# Reshaping a nanobody's interface with the ATP synthase epsilon chain

A leucine sits on a loop of the ATP synthase epsilon chain from Orientia, with several nanobody side chains gathered around it. Neighboring strands complete the site, offering hydrophobic surface and backbone hydrogen bonds, bordered by acidic residues. Every complex described here is a model, and every binding outcome is a prediction drawn from it rather than a measurement.

Target sequence: MKPINSTTLIVKILALEKIIYNNNTVDMLVLPGLEGVLAVLPQHLPMLVVLKFGIVEVHYNDRNIDRFTISGGIVKVDSQVVDIISMFAMNCTHIDGLKIKAKIEEINAVTSSKQSTLLQEEHKFLIANLELLS

Starting nanobody: QVQLQESGGGLVQAGGSLRLSCAAAGRTSSLKRMGWFRQAPGKEREFVGTMFLRQGLTYYADSVKGRFIISRDNAKNTVYLQMNSLKPEDTAVYYCAAANNLYLRESAFNYWGQGTQVTVSS

A model of the two together, with the target as the first chain:
């Protein structure tokens, strides 16, 4: 198999600087850009785009789609390499509304003066995920 | 500039099929994608689906995924919308649109056809 065919993207999703997703067989990304939903395909010129809360669709190996919610952030595109950088990300295939509600209740039990900025942002992200499920 | 010519609209019974065509003419070499929007009476125009012309990849709105298929004839700069398993809620004016960019929002499409009516009777 030839190593370079300019028909795929190498995609990473980074949440809090940890790589939570890595796929080098991606045909197309669909992203929640601040200015609207956009697609990223192979051989795109370098770009940097601001993302809002929404769903990232990773289309790979012809007909497969992985889906993630992200809390916002940026996407950096350079040749075939795409880095999606966010504070929070969650695989939509594994979204469990009961687990999300339980985590929200844990945060609510912490007094507001003891909630870190990161915990407060996670709270907002979890609530937004519940709204997508409704 | 690019001119888009739609055809194929009409009346069809629920469960039926219909194929729309959109021919592009003019300076088509700069186009990155062609696709379809629709507008039902009293509603905002909504995205239906698009083809990314270089790669041949397609992307669809959830409401039509699995029922609608976008294809093309490369030699004729024509994109098709095959609509299967039609429902009354698919009744709308269907617009062909084309863009020099990769944004999916309505305002990012540079060129538009005049629209063709599709009516699905129950």
């Amino acid at each position: 198999m030839k190593p370079i065919n300019s028909t795929t993207l190498i995609v990473k999703i980074l949440a809090l600087e940890k790589i939570i997703y890595n796929n080098n067989t991606v045909d197309m990304l669909v992203l929640p850009g601040l200015e609207g939903v956009l697609a990223v395909l192979p051989q795109h010129l370098p770009m940097l785009v601001v993302l809002k809360f929404g769903i990232v669709e990773v289309h790979y190996n012809d007909r497969n789609i992985d889906r993630f919610t992200i809390s916002g952030g940026i996407v950096k595109v350079d040749s075939q390499v795409v880095d999606i950088i966010s504070m929070f990300a969650m695989n939509c295939t594994h979204i469990d509304g009961l687990k999300i509600k339980a985590k929200i209740e844990e945060i609510n039990a912490v007094t507001s003066s003891k909630q870190s900025t990161l915990l407060q942002e996670e709270h907002k992200f979890l609530i937004a995920n519940l709204e997508l499920l409704s | 500039q690019v001119q888009l010519q739609e055809s194929g609209g009409g009346l069809v019974q629920a469960g039926g099929s219909l194929r729309l065509s959109c021919a592009a003419a003019g300076r088509t070499s700069s186009l990155k994608r062609m696709g379809w929007f629709r507008q039902a009476p009293g509603k905002e125009r909504e995205f239906v689906g698009t083809m990314f012309l270089r790669q041949g990849l397609t992307y669809y709105a959830d409401s039509v995924k699995g029922r609608f298929i976008i294809s093309r004839d490369n030699a004729k700069n024509t994109v098709y919308l095959q609509m299967n398993s039609l429902k009354p809620e698919d009744t709308a004016v269907y617009y062909c649109a084309a863009a020099n960019n990769l944004y999916l929002r309505e305002s990012a499409f540079n060129y538009w056809g005049q629209g063709t009516q599709v009516t699905v009777s129950s």

Residues are numbered sequentially along each chain, without an antibody numbering scheme. The leucine is target L41. Each variant carries one binder edit and is compared with the reference, the best design so far.

## CDR2 and CDR3 around the target's central segment

The first variant makes the edit L53→W in CDR2, where the leucine has no steady contact with the target. Predicted affinity is essentially unchanged, and the starting design remains the reference. The tryptophan finds no lasting partner either, so its extra surface probably goes unused.

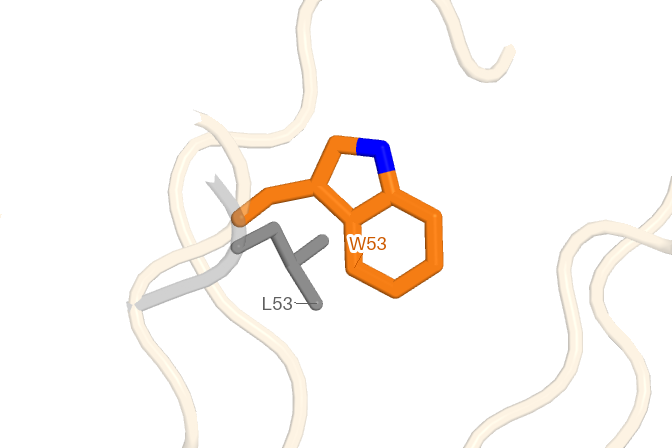
Binder edit L53→W, with the old side chain gray and the new one orange; target residues, blue in the close-ups, are too distant to appear here. Dashes in these pictures mark polar contacts in a single prediction; only those that persist from model to model count as bonds in the text.

In CDR3, L102 forms a backbone-to-backbone hydrogen bond with target A39 and rests against L41 and H44. The edit L102→F is predicted to strengthen binding greatly, and this variant becomes the reference. Phenylalanine keeps the same partners, so the gain probably comes from a better fit, with a flat ring covering the leucine and histidine more fully.

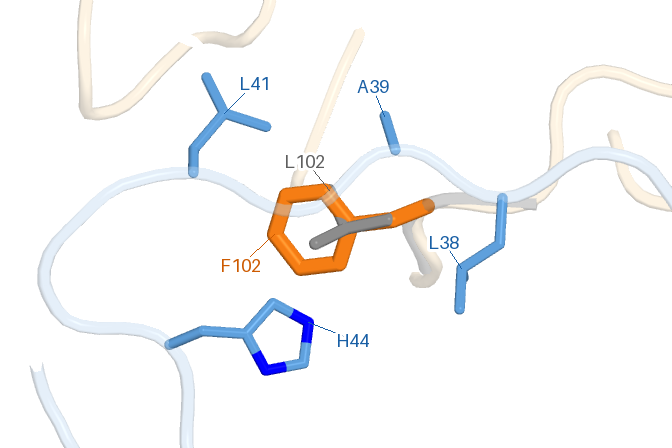
Binder edit L102→F beside target L38, A39, L41 and H44.

Next door, binder Y103 lies across target E35, G36 and L38. With Y103→K, predicted affinity decreases sharply. The variant yields no reliable bound model. Although lysine could in principle pair with E35, a flexible charged chain is probably a poor substitute for a ring lying over glycine and leucine.

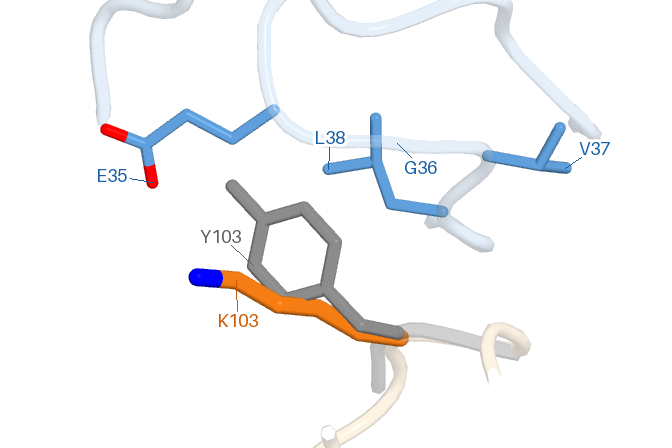
Binder edit Y103→K near target E35, G36, V37 and L38.

F52→W enlarges a CDR2 ring that sits against target M28, A39 and L41. The edit is predicted to be strongly deleterious. No convincing binding arrangement emerges, which suggests that this hydrophobic patch cannot accommodate the larger indole.

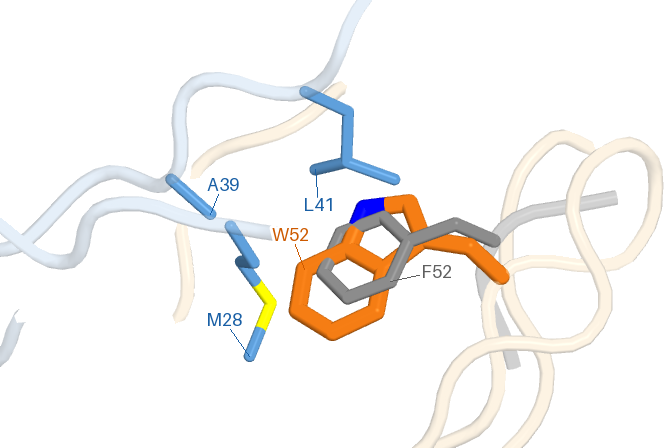
Binder edit F52→W among target M28, A39 and L41.

In the reference, binder Q55 touches target L41 and hydrogen bonds to the backbone of P42. Q55→I is predicted to weaken binding substantially. The variant's placement is uncertain, but isoleucine's side chain cannot hydrogen bond, and losing that link to the loop is a plausible cost.

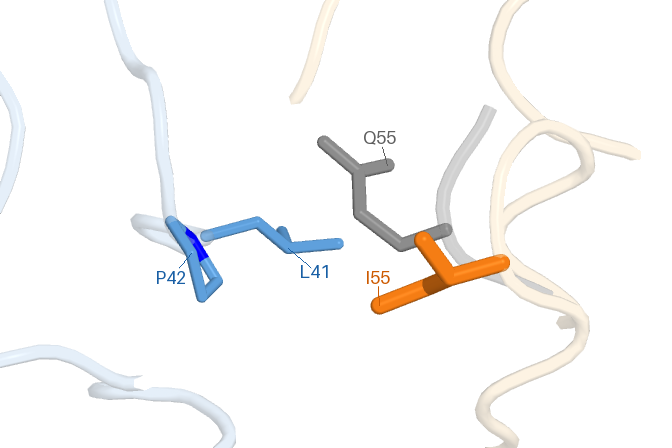
Binder edit Q55→I next to target L41 and P42.

## CDR2 along the target strands

Y59→I replaces a tyrosine spanning target M28, V30 and H59. A large decrease in predicted affinity follows. Isoleucine reaches only M28, and although binder L57 now touches that methionine too, the tyrosine's reach across the strands is lost, which likely contributes.

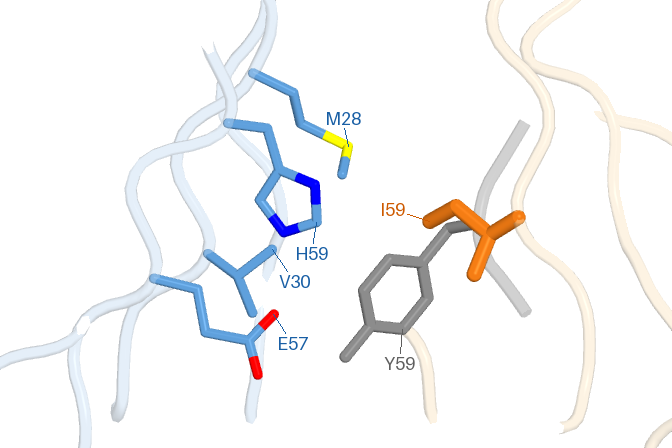
Binder edit Y59→I facing target M28, V30, E57 and H59.

Binder L57 lies between target D27 and L41. Changing it by L57→F is predicted to weaken binding. The ring touches the same residues, so the contacts alone give no explanation; a bulky nonpolar group may simply be a poor neighbor for the aspartate.

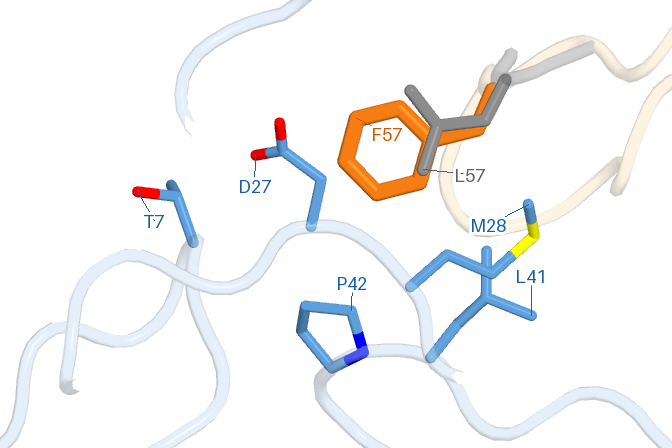
Binder edit L57→F with target D27, M28, L41 and P42.

## Backbone pairing and side chains in both loops

F102→G removes the binder ring that covers target L41 and H44, at the residue whose backbone bonds to A39. Predicted affinity falls steeply, and the complex can no longer be modeled with confidence. Glycine still has the backbone groups for that bond, so the likely costs are lost packing and a floppier loop.

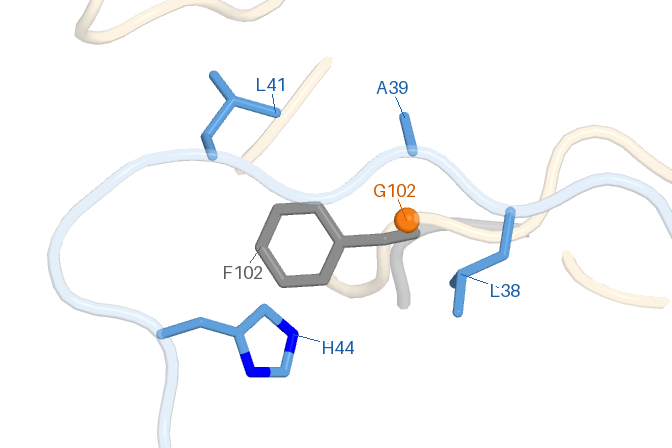
Binder edit F102→G beside target L38, A39, L41 and H44.

Binder L104 pairs its backbone with target V37 and also leans on that valine. The edit L104→I is predicted to be highly deleterious. The backbone bond survives, but the packing disappears. Isoleucine branches closer to the main chain than leucine, a shape that may fit poorly here.

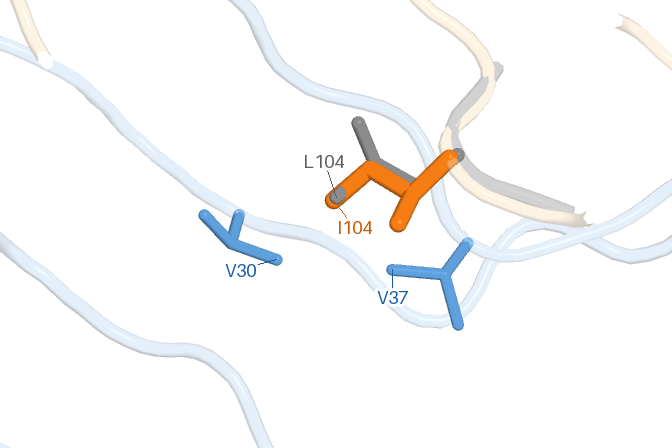
Binder edit L104→I near target V30 and V37.

Y59→D puts a short acid in place of the binder ring covering target M28, V30 and H59. Predicted affinity decreases. Aspartate holds no steady contact, while binder L57 again picks up M28. Lost coverage is a likely cost in both edits at this position, though the contacts do not explain why isoleucine fares worse.

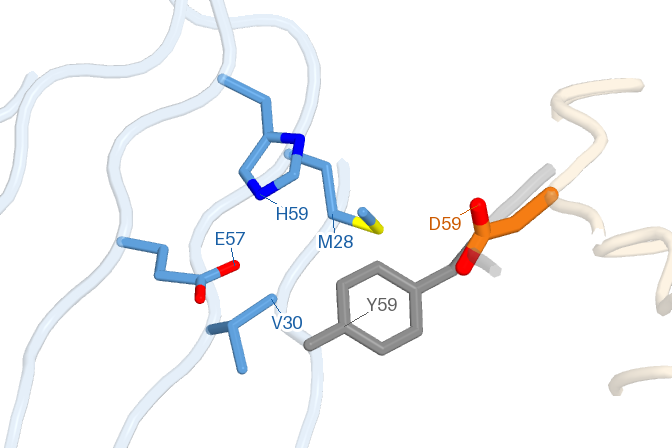
Binder edit Y59→D facing target M28, V30, E57 and H59.

With F52→R, a charged chain replaces the binder ring on target M28, A39 and L41. Binding is predicted to weaken greatly, and no dependable pose is found. These nonpolar residues offer a charge no partner. Together with the tryptophan result, this suggests that both size and hydrophobicity matter here.

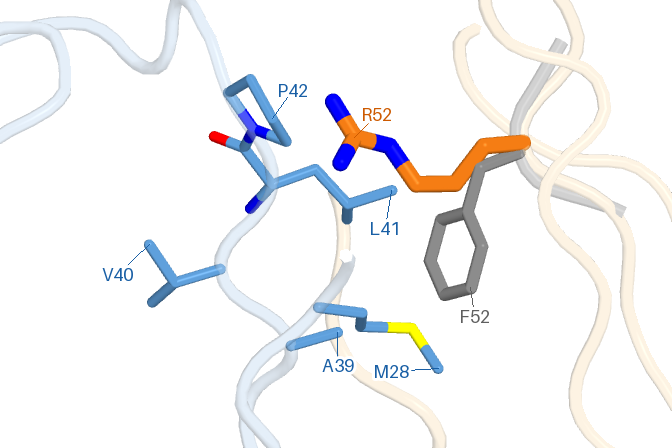
Binder edit F52→R, with the variant laid onto the earlier design's pose, near target M28, A39 and L41.

F102→W tries a larger ring at the binder residue that bonds to target A39 and covers L41 and H44. The edit is predicted to be deleterious. Tryptophan keeps these contacts and even adds a hydrogen bond to H44, so the contacts do not account for the decline. Phenylalanine may be near the ideal size, with glycine and leucine too small and tryptophan too large.

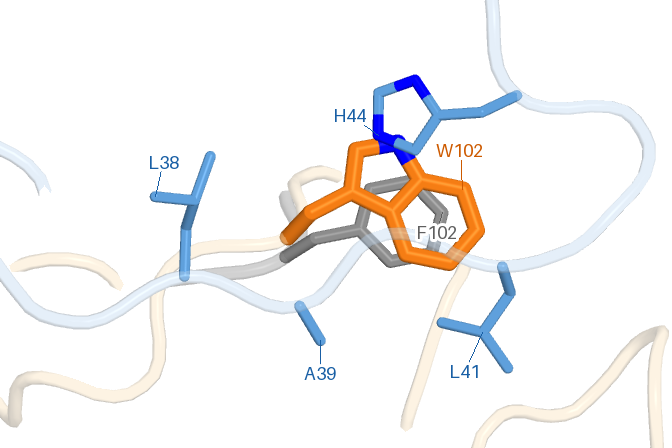
Binder edit F102→W beside target L38, A39, L41 and H44.

L104→M swaps the binder leucine that hydrogen bonds to and leans on target V37 for an unbranched chain. Predicted affinity goes down. Both interactions persist, and binder F102 gains packing against A39, leaving no evident cause, although methionine's flexibility may carry a cost.

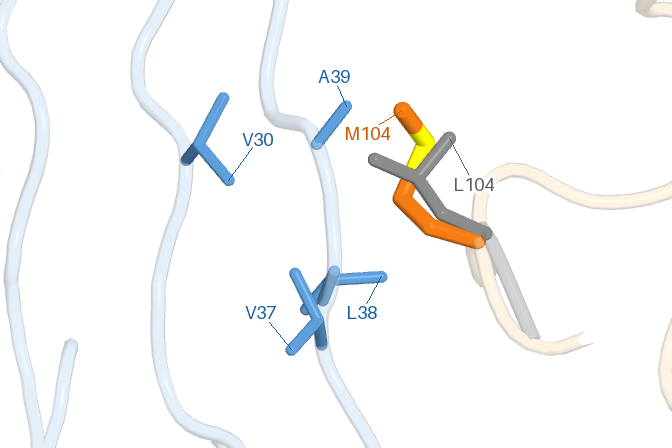
Binder edit L104→M with target V30, V37, L38 and A39.

Y103→W widens the binder ring lying over target E35, G36 and L38. This is predicted to weaken binding, though less than lysine does. Tryptophan retains those partners and adds V37. An aromatic face seems to preserve the pose, but the added contact leaves the preference for tyrosine unexplained.

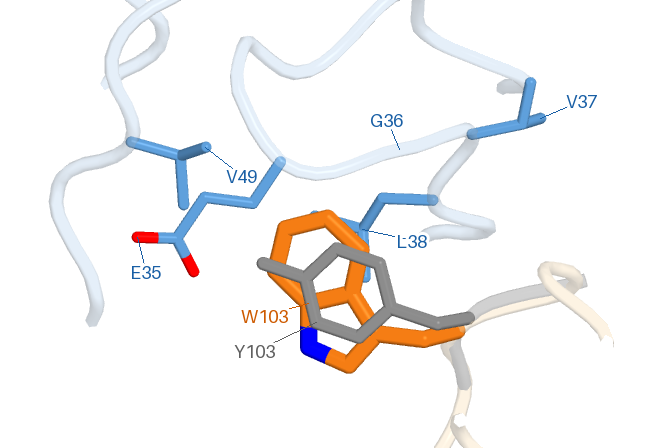
Binder edit Y103→W over target E35, G36, V37 and L38.

## The acidic borders of the site

L57→R introduces a positive charge where the binder's leucine touches target D27 and L41. Predicted affinity increases, making this variant the reference. Arginine forms a salt bridge with D27, hydrogen bonds to target H59 and lies against M28 and L41. Its long stem probably preserves the packing while its tip serves polar neighbors in a way that leucine and phenylalanine cannot.

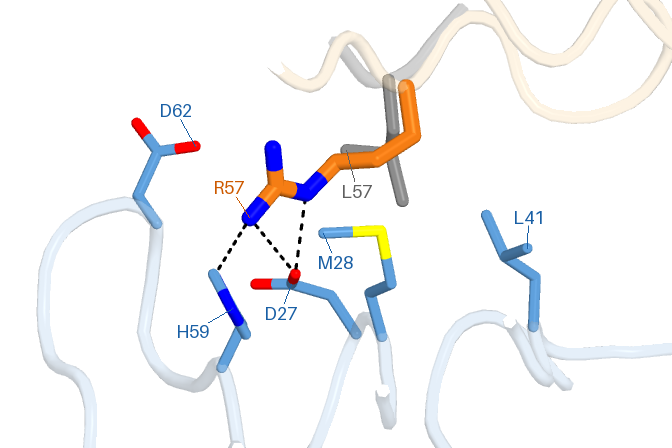
Binder edit L57→R among target D27, M28, L41 and H59.

In CDR3, R105 hydrogen bonds to the backbone of target E35. The edit R105→Y is predicted to be neutral, and the reference stands. Tyrosine gives up that bond and settles against E35 and G36, while binder Y103 loses contact with both. Binder R54 and L104 also gain packing on target Q43 and V37, respectively. The gains and losses appear to cancel.

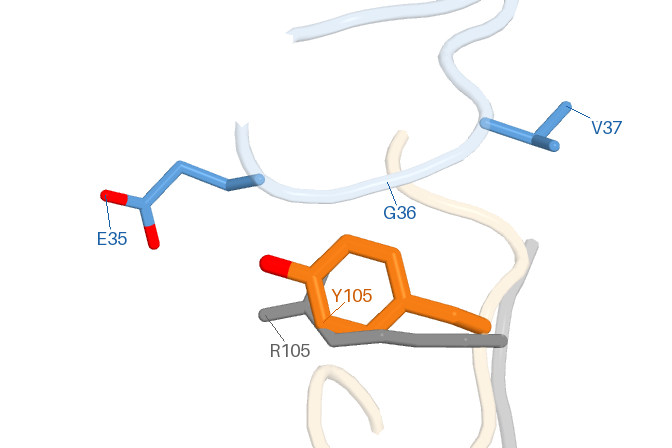
Binder edit R105→Y near target E35, G36 and V37.

## CDR1 and CDR3

R33→Q removes a charge from a CDR1 residue with no steady target contact. It is predicted to strengthen binding, and the variant takes over as the reference. Glutamine makes no lasting contact either, but binder Y59 now rests against target E57. The effect is presumably indirect, perhaps through the positioning of neighboring loops, and its cause remains uncertain.

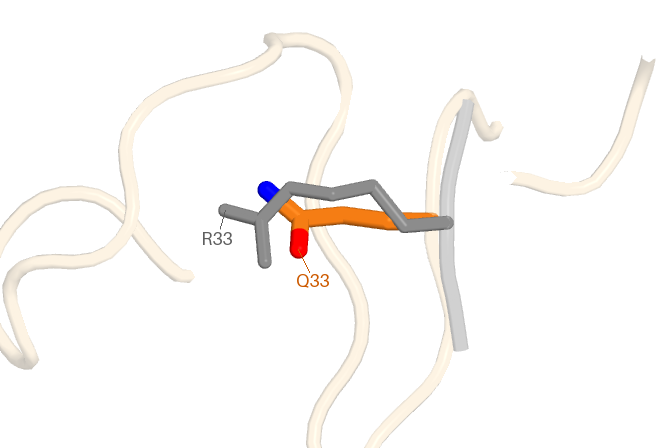
Binder edit R33→Q, with no target residue near enough to be drawn.

L104→F alters a binder residue whose steady contact in this reference is its backbone bond to target V37. Predicted affinity stays about level, so leucine is retained. Phenylalanine keeps the bond and spreads over V30, V37, L38 and A39 without a net benefit. Like leucine, and unlike isoleucine or methionine, it branches at the gamma carbon, which may be the shape this position tolerates.

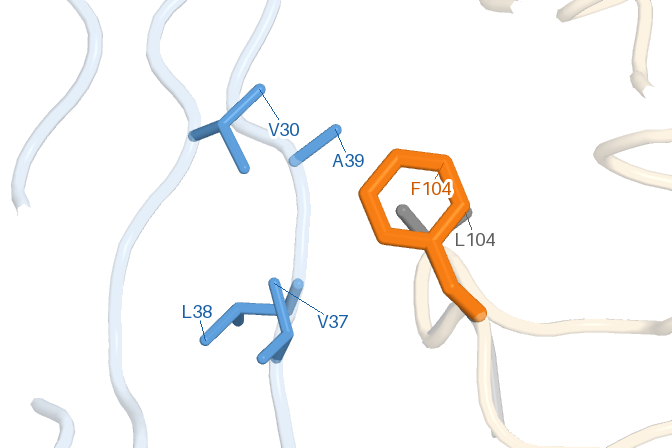
Binder edit L104→F against target V30, V37, L38 and A39.

## The assembled interface

The best design carries L102→F, L57→R and R33→Q. It has a confidently modeled interface and much higher predicted affinity than the starting nanobody.

Final sequence: QVQLQESGGGLVQAGGSLRLSCAAAGRTSSLKQMGWFRQAPGKEREFVGTMFLRQGRTYYADSVKGRFIISRDNAKNTVYLQMNSLKPEDTAVYYCAAANNFYLRESAFNYWGQGTQVTVSS

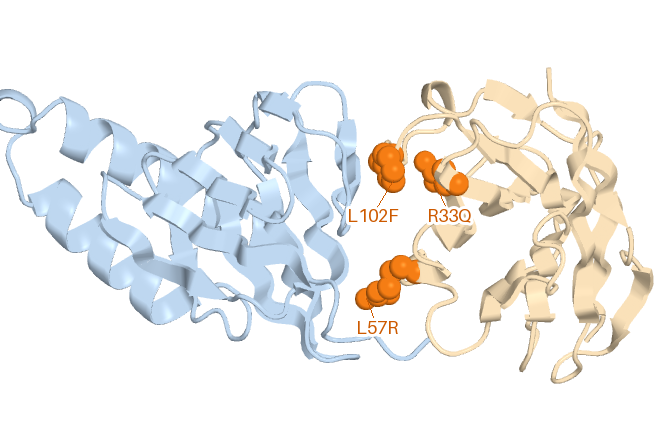
The whole final complex, with the target pale blue, the binder pale orange and side chains that differ from the start shown as orange spheres.

The predictions favor a binder that pairs its CDR3 backbone with target V37 and A39 and surrounds L41 with closely fitted side chains. That means phenylalanine at binder positions 52 and 102, and tyrosines at 59 and 103 to cover the strands. Leucine or phenylalanine suits position 104.

At the margins, the predictions favor binder R57 to meet target D27 and Q55 to bond to the backbone of P42. Away from direct contact, glutamine is preferred to arginine at binder position 33, while 53 and 105 tolerate the aromatic replacements tried.

The changes to avoid, by these predictions, are charged or smaller replacements for the binder's central rings, enlarging F52, F102 or Y103 to tryptophan, isoleucine at 55 or 104, methionine at 104 and phenylalanine at 57. On this surface, matching shape and chemistry appears to matter more than simply adding contacts.